The target is a PITH domain-containing protein from Symbiodiniaceae.

Target sequence: MAGTVAPLDEFVEKAQLECLNEDKANPVANILDPSPDTFLSSDENVDHQLLLKVQFRVPVKLQSIRILGEEDETAPQSVKLFLDKVNMGFEDAEEEAVQELALTPANVGGEPVLLRFVKFQNVSSLQLFFQDNCGAPVTRIKRIEFLGQPASSMDMKDWKPVKG

Starting minibinder: SRYHFDTIDEAEEAIDVLREQVDRMIAEGASPEEFYAKLAELRDALAAVEALPPSKRQSAAIRRVNWMMMLIEHALSQ

Folding the sequences together gives this model.
């Protein structure tokens, strides 16, 4: 994919990032931190699975996702993607995903995973179920970068806020 | 098969040794022939782990062996 595909960081609602089963000491906000020393971690007292919920400020066209981890057993391997399931819990994560990702060492190192673009044309929220890792009792994710473009810039230009 | 495990403890011990070997092979730049031989050994280990009773530890061990094979395949692609 070429053209206007770019990082969508500015469109992520950072204050509304939510992650079920996060370790509070290594919280979900860390996935947007470029520091090499920070990460989101699952709770070692529970299990290795994470359910991440991302809201976008405007609908986006998602082209790909970078999911960075360490090249060790804590790296995520199996990830299920769902759309617009804002009330999703772990009990819902066994349902049919919109797409399932199998991450390779190249992906964990920063190579983006391409999405089935036709299914991701108008995304307001994304749920990422980190189902399995590479064998450790916890999952650690250093960074997630969403790549694509806003679904329609014309809608934003034509929209006029009501004062007061 | 080169591997048979009576317990998950035995499997985890063997996997620890295999992981050290794989890490060394990657760090030292093993030949493709050496990597292919290790992949065959890992497939045998995987089958032996799969023969153990299902458990969270058995599932994790399977993933550890699969990860080692993926690391070797990645090294071979470099």
């Amino acid at each position: 994919m070429a053209g206007t595909v770019a990082p969508l960081d500015e469109f992520v609602e950072k204050a509304q990032l939510e992650c079920l089963n996060e370790d509070k000491a290594n919280p979900v906000a860390n996935i947007l931190d470029p520091s090499p020393d920070t990460f989101l971690s699952s709770d070692e007292n529970v299990d290795h699975q994470l359910l991440l919920k991302v809201q976008f400020r405007v609908p986006v066209k998602l082209q790909s996702i970078r999911i960075l981890g360490e090249e060790d057993e804590t790296a995520p391997q199996s990830v299920k993607l769902f759309l617009d399931k804002v009330n999703m819990g772990f009990e819902d994560a066994e349902e049919e995903a919109v797409q399932e990702l199998a991450l390779t060492p190249a992906n964990v190192g920063g190579e983006p995973v391409l999405l089935r673009f036709v299914k991701f044309q108008n995304v307001s929220s994304l749920q990422l179920f980190f189902q399995d890792n590479c064998g450790a009792p916890v999952t650690r994710i250093k960074r997630i970068e969403f790549l694509g473009q806003p679904a329609s810039s014309m809608d934003m230009k034509d929209w006029k806020p009501v004062k007061g | 098969s080169r591997y048979h495990f009576d317990t998950i403890d035995e499997a985890e011990e063997a996997i620890d040794v295999l992981r050290e070997q794989v890490d060394r092979m990657i760090a030292e730049g093993a030949s493709p022939e050496e990597f292919y031989a290790k992949l065959a050994e890992l497939r045998d280990a995987l089958a032996a782990v799969e023969a153990l009773p299902p458990s969270k530890r058995q599932s994790a061990a399977i993933r550890r062996v699969n990860w080692m094979m993926m690391l070797i395949e990645h090294a071979l692609s470099q």

Every structure and binding outcome described here comes from computational prediction, not from measurement.

## Arg19Ala + Arg64Lys

This variant is expected to reduce affinity sharply. In the starting design, Arg19 on binder helix 1 forms a salt bridge with target Glu73, and Arg64 on helix 3 lies against target Gly135. Alanine cannot form that bridge, while lysine keeps the charge but lacks arginine's flat guanidinium group. No reliable binding mode emerges, and either substitution could be responsible.

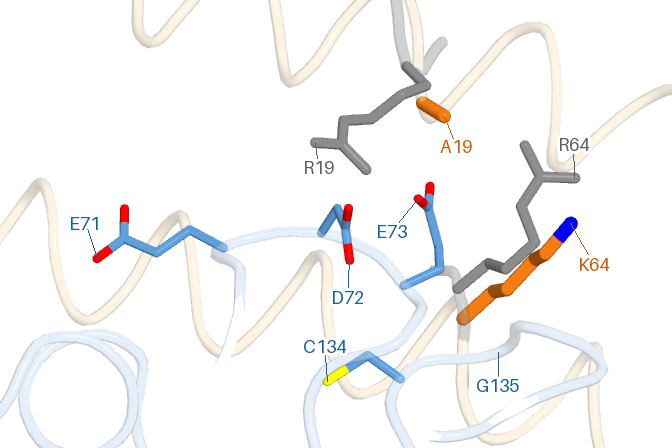
Arg19Ala + Arg64Lys near target Glu71, Asp72, Glu73, Cys134 and Gly135, with old side chains in gray, new ones in orange and target residues in blue. Here and below, any dashes link polar atoms that lie close in one sampled model; the text counts only contacts that most of the models share.

## Ala14Val + Asp23Arg

The pair gives a predicted gain and becomes the baseline. Neither helix 1 position touches the target consistently, before or after, but binder Arg19 now packs against target Glu73 as well as pairing with its charge. Trading aspartate for arginine may suit the target's acidic Glu71–Glu73 loop, though its effect cannot be separated from the valine's.

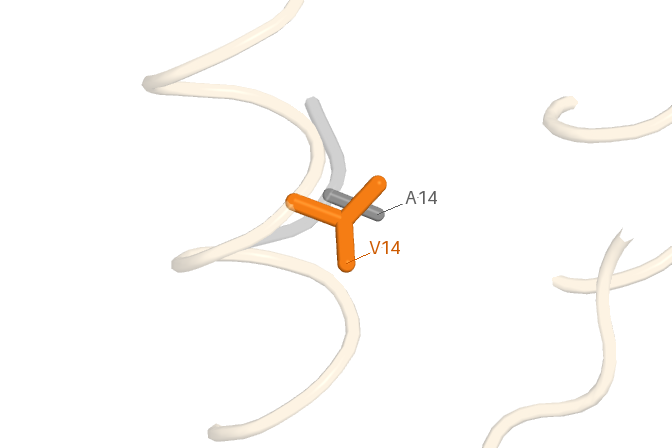
Ala14Val, with no target residue close enough to draw.

## Ala60Lys + His74Met

This is a much poorer predicted binder. On helix 3, Ala60 sits against target Gly135, and His74 against target Pro105 and Ala106. Lysine may be too long for the close approach to glycine, and methionine replaces a polar ring with a flexible chain. The variant cannot be placed with confidence.

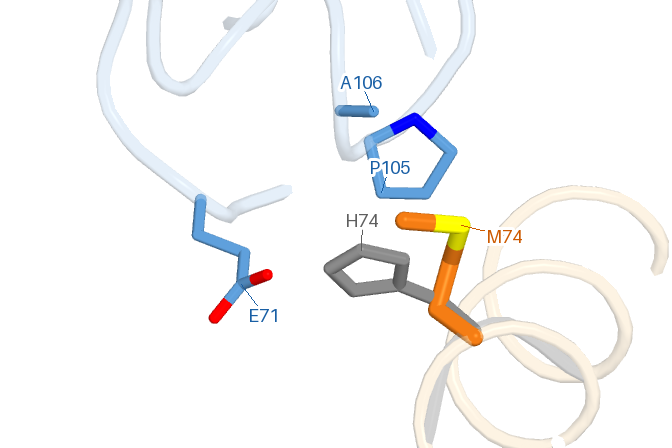
His74Met, laid onto the earlier design's pose, beside target Glu71, Pro105 and Ala106.

## Arg19His + Arg63Leu

The variant ranks far lower. Binder Arg63 on helix 3 makes a salt bridge with target Asp132 and a hydrogen bond to the Asn133 backbone, neither of which a leucine side chain can supply. Histidine, short and mostly neutral, is also an unlikely stand-in for Arg19 at target Glu73. With both arginines gone, the pose is uncertain.

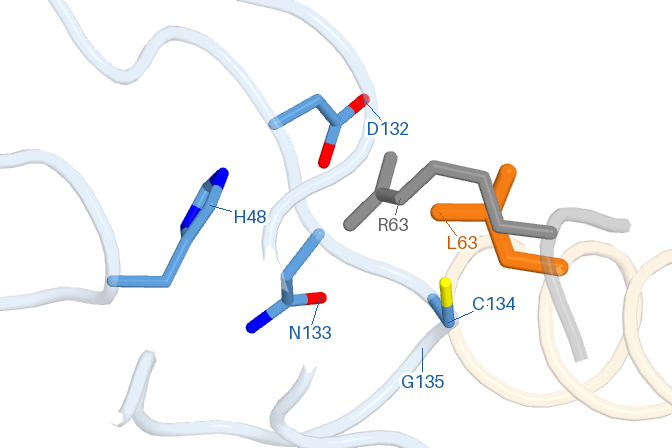
Arg63Leu near target His48, Asp132, Asn133, Cys134 and Gly135.

## Trp67Phe + Leu71Phe

These substitutions are predicted to destabilize the complex severely. Trp67, midway along the helix 3 binding face, spans target Glu71, Asp72, Pro105 and Cys134, while binder Leu71 rests on target Glu71 and Pro105. Phenylalanine offers less surface than tryptophan and is bulkier than leucine, so either change could spoil the fit. No dependable pose remains.

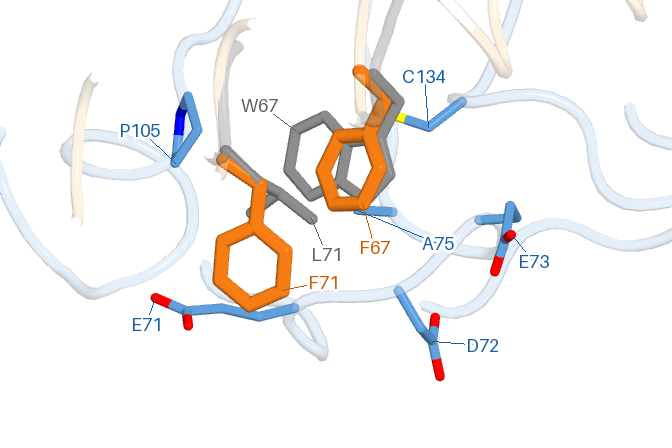
Trp67Phe + Leu71Phe among target Glu71, Asp72, Glu73, Ala75, Pro105 and Cys134.

## Asp9Glu

Predicted affinity is essentially unchanged, and the baseline keeps Asp9. This helix 1 position has no lasting target contact with either residue, and the extra methylene leaves the charge the same.

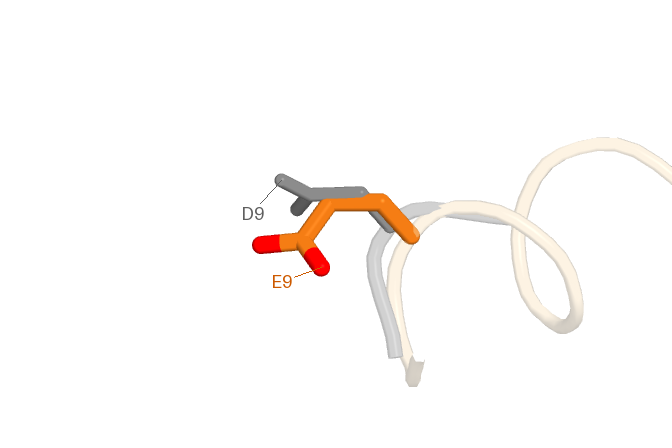
Asp9Glu, with no target residue within drawing range.

## Gln21Glu

This variant ranks higher and is carried forward. Neither glutamine nor glutamate at this helix 1 position engages the target, and a salt bridge between binder Arg64 and target Glu73 actually drops out. The contacts do not explain the gain.

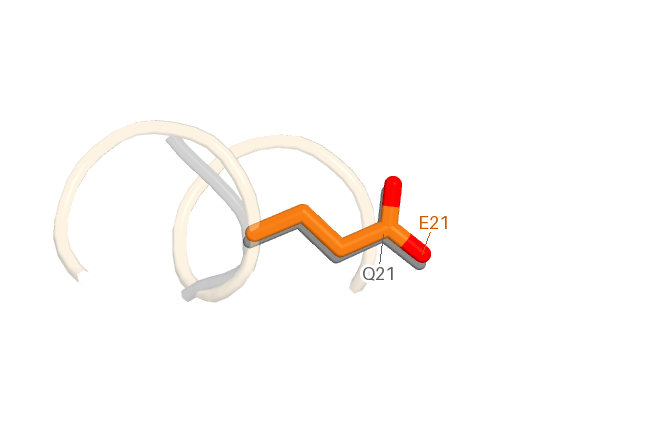
Gln21Glu, with no target residue near enough to show.

## Ala60Leu + Arg64Met

The result is a large predicted loss. Both helix 3 positions face target Gly135, which has no side chain, so the binder meets the loop's backbone directly. Leucine may crowd that approach, and methionine removes a positive charge near the acidic loop. The prediction finds no convincing arrangement.

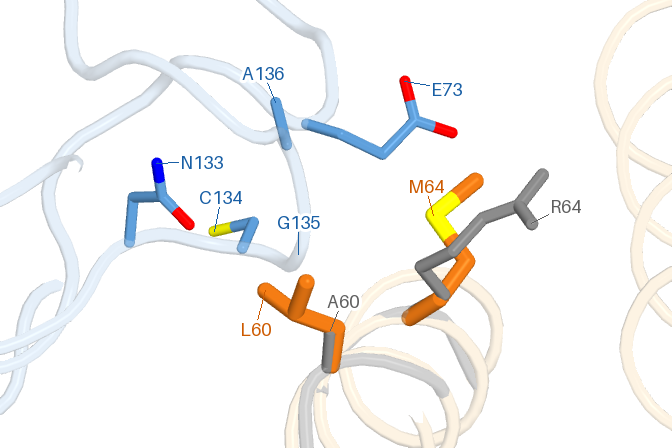
Ala60Leu + Arg64Met, laid onto the earlier design's pose, near target Glu73, Asn133, Cys134, Gly135 and Ala136.

## Arg63Asn + Leu71Val

Affinity is expected to fall steeply. Binder Asn63 still hydrogen bonds to target Asp132 and the Asn133 backbone and touches Cys134, but the salt bridge and the Gly135 contact disappear. The shorter Val71 only grazes target Pro105 and no longer reaches target Glu71, and binder Trp67 loses its packing against Glu73. Lost charge and looser packing may both contribute.

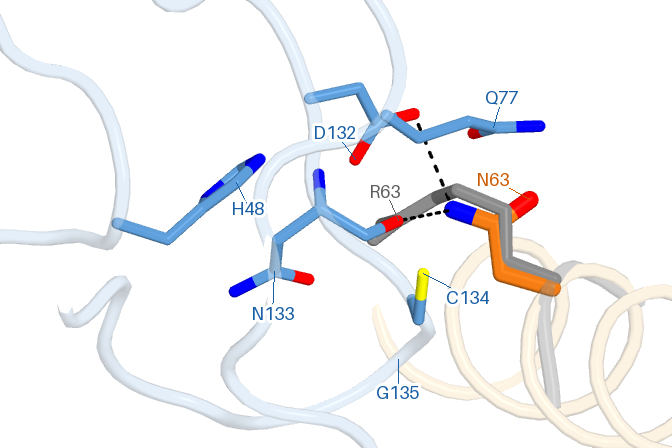
Arg63Asn near target His48, Gln77, Asp132, Asn133, Cys134 and Gly135.

## Arg64Ile

On its own, this substitution makes a far poorer predicted binder, with no well-defined pose. Binder Arg64 contacts only target Gly135 in the current baseline, yet it clearly matters to the prediction. Isoleucine lacks its reach and charge, and a β-branched side chain may sit badly against the target's backbone.

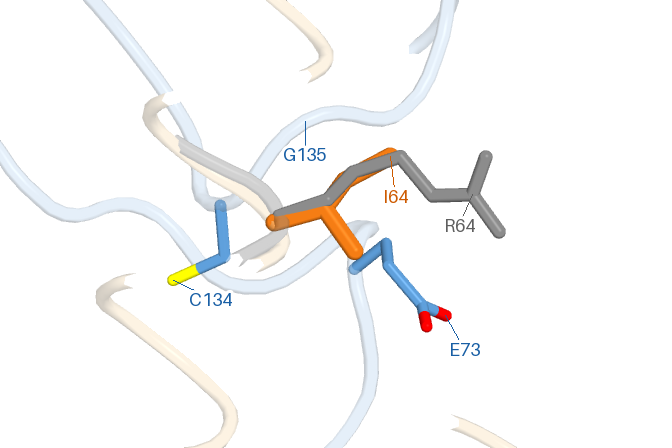
Arg64Ile beside target Glu73, Cys134 and Gly135.

## Arg19Asp + Ala60Leu

The combination ranks well below the baseline. Aspartate at binder position 19 would turn the attraction to target Glu73 into repulsion, and leucine again adds bulk where Ala60 meets target Gly135. Either could explain why the binder finds no settled placement.

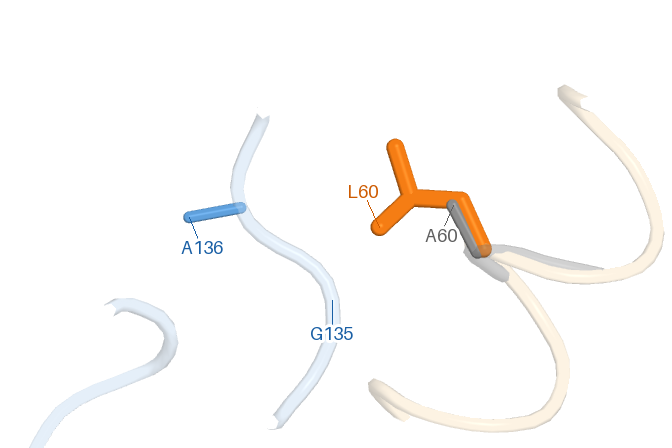
Ala60Leu, laid onto the earlier design's pose, next to target Gly135 and Ala136.

## Arg64Tyr + Leu71Val

A large predicted loss follows, and the binding mode becomes unclear. Tyrosine puts a rigid, neutral ring where binder Arg64 lies along target Gly135. Valine shortens the side chain that covers target Glu71 and Pro105. Both positions have featured in earlier losses, and this pair does not separate their effects.

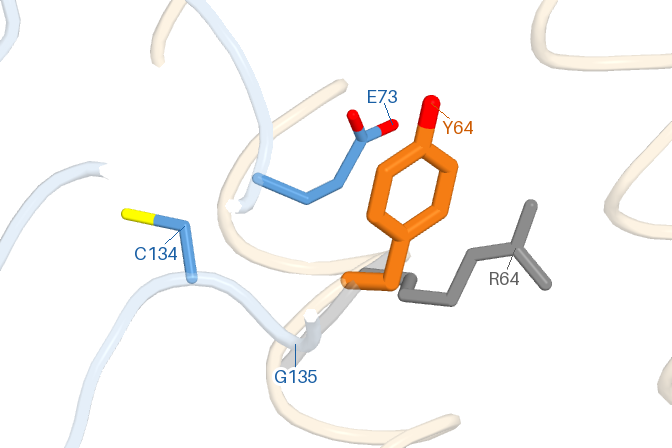
Arg64Tyr, laid onto the earlier design's pose, near target Glu73, Cys134 and Gly135.

## His74Phe

This substitution is expected to reduce affinity greatly. Binder Phe74 packs against target Pro105 and Ala106 just as histidine does. Elsewhere, binder Arg64 bridges to target Glu73 and Trp67 gains an Ala75 contact and a hydrogen bond to the Asp72 backbone, while binder Leu71 loses target Glu71. These shifts do not account for so large a drop, although histidine's smaller, polar ring may suit this end of the interface better.

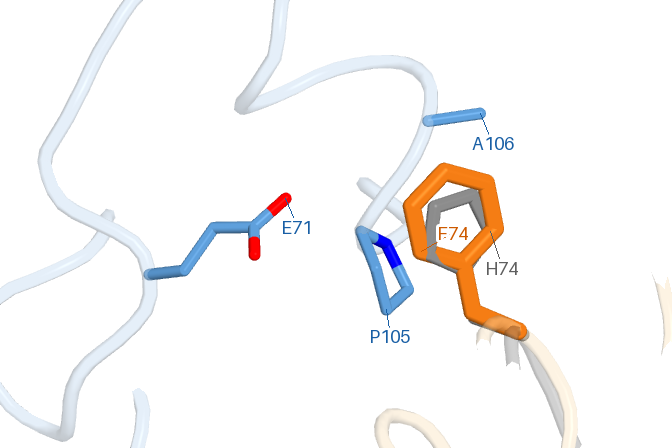
His74Phe beside target Glu71, Pro105 and Ala106.

## Met70Leu + His74Ile

Together these are predicted to destabilize the complex heavily, leaving no trustworthy pose. On helix 3, Met70 covers target Thr104 and Pro105, and His74 continues the contact across Pro105 and Ala106. Both replacements are hydrophobic but branched, which suggests that this patch needs particular shapes as well as nonpolar surface.

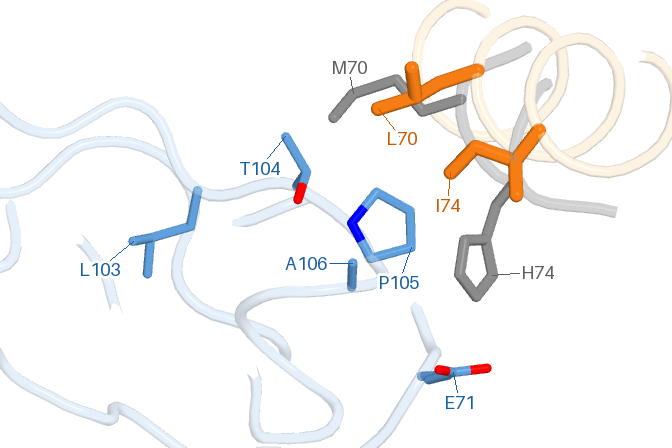
Met70Leu + His74Ile near target Glu71, Leu103, Thr104, Pro105 and Ala106.

## Arg19Ser + Arg43Glu

The variant ranks much lower. Binder Ser19 hydrogen bonds to target Glu73 but loses arginine's salt bridge and packing. Arg64 picks up a bridge to Glu73, while Arg63 loses a hydrogen bond to target Asn133 and its contact with Gly135. Position 43, on helix 2, stays out of contact. Both substitutions make the binder more negative, which probably works against it at this acidic site.

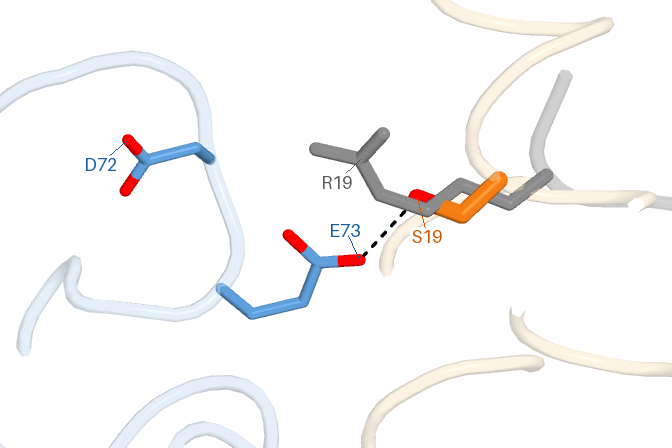
Arg19Ser near target Asp72 and Glu73.

## Glu20Ala + Met68His

This pair is expected to enhance affinity and becomes the new baseline. Position 20 on helix 1 makes no regular target contact either way. On helix 3, His68 just brushes target Glu73, where methionine had no consistent contact. The clearer change is indirect, as binder Arg23 and Arg64 both gain salt bridges to Glu73. Removing Glu20's negative charge may free them to do so, but neither substitution is tested alone.

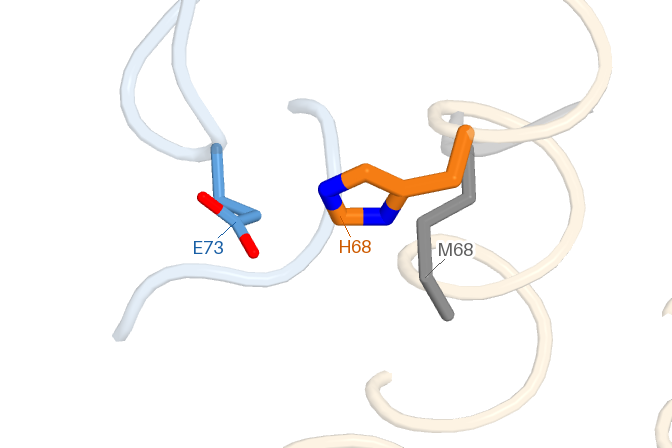
Met68His next to target Glu73.

## Met70Val

The predicted loss is large. Valine still touches target Pro105, but further along helix 3, binder Ala60 and Arg63 lose contact with target Gly135, and Arg63 gives up a hydrogen bond to Asn133. A short, β-branched residue here may change how the whole helix sits.

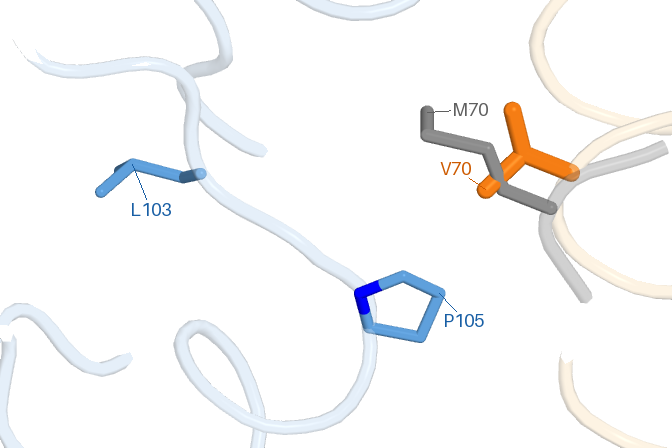
Met70Val near target Leu103 and Pro105.

## His68Arg

This is a far poorer predicted binder. Arg68 turns histidine's light touch on target Glu73 into a salt bridge, and binder Trp67 gains contact with target Thr104. However, binder Arg23 loses both its Glu73 bridge and its hydrogen bond to the target Glu71 backbone, and Arg63 loses a hydrogen bond to Asn133. The new arginine seems to compete for a glutamate that is already well paired.

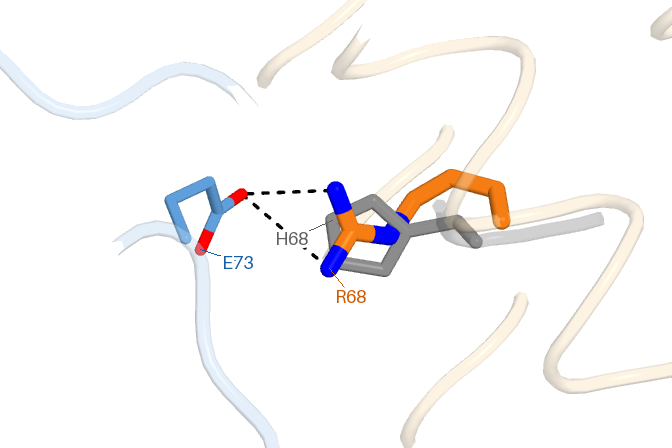
His68Arg beside target Glu73.

## The resulting design

The best design carries Ala14Val + Glu20Ala + Gln21Glu + Asp23Arg + Met68His. It ranks far above the start, and its interface is predicted with confidence.

Final sequence: SRYHFDTIDEAEEVIDVLRAEVRRMIAEGASPEEFYAKLAELRDALAAVEALPPSKRQSAAIRRVNWHMMLIEHALSQ

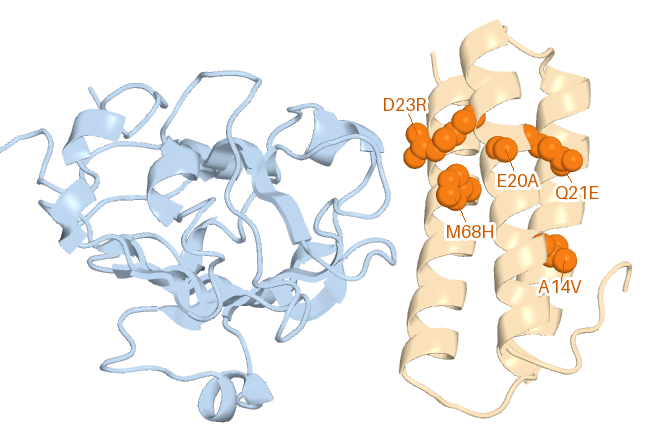
The whole final complex, with the target in pale blue, the binder in pale orange and side chains that differ from the start as orange spheres.

## What the predictions favor

The predictions favor long, positively charged side chains at the target's acidic residues. Binder Arg19, Arg23 and Arg64 converge on target Glu73, with Arg23 also bonding to the Glu71 backbone. Arg63 pairs with target Asp132 and hydrogen bonds to Asn133.

Helix 3 supplies most of the packing. Small Ala60 sits alongside Arg64 against target Gly135, and the broad ring of Trp67 spans the acidic loop, Pro105 and Cys134. Met70, Leu71 and His74 gather around target Pro105, where flexible methionine at 70 is preferred to valine and histidine at 74 to phenylalanine. The evidence for positions 19, 23, 60, 63, 67 and 71 is less direct, because they change only in pairs.

The predictions argue against bulk at position 60, removing the interface arginines, reshaping the side chains around Pro105, or crowding Glu73 with another arginine at 68. Every variant that alters one of the original contact residues ranks far lower. The predicted gains all come from positions that start without steady target contact, so the favored approach is to preserve the binding face and tune the residues around it.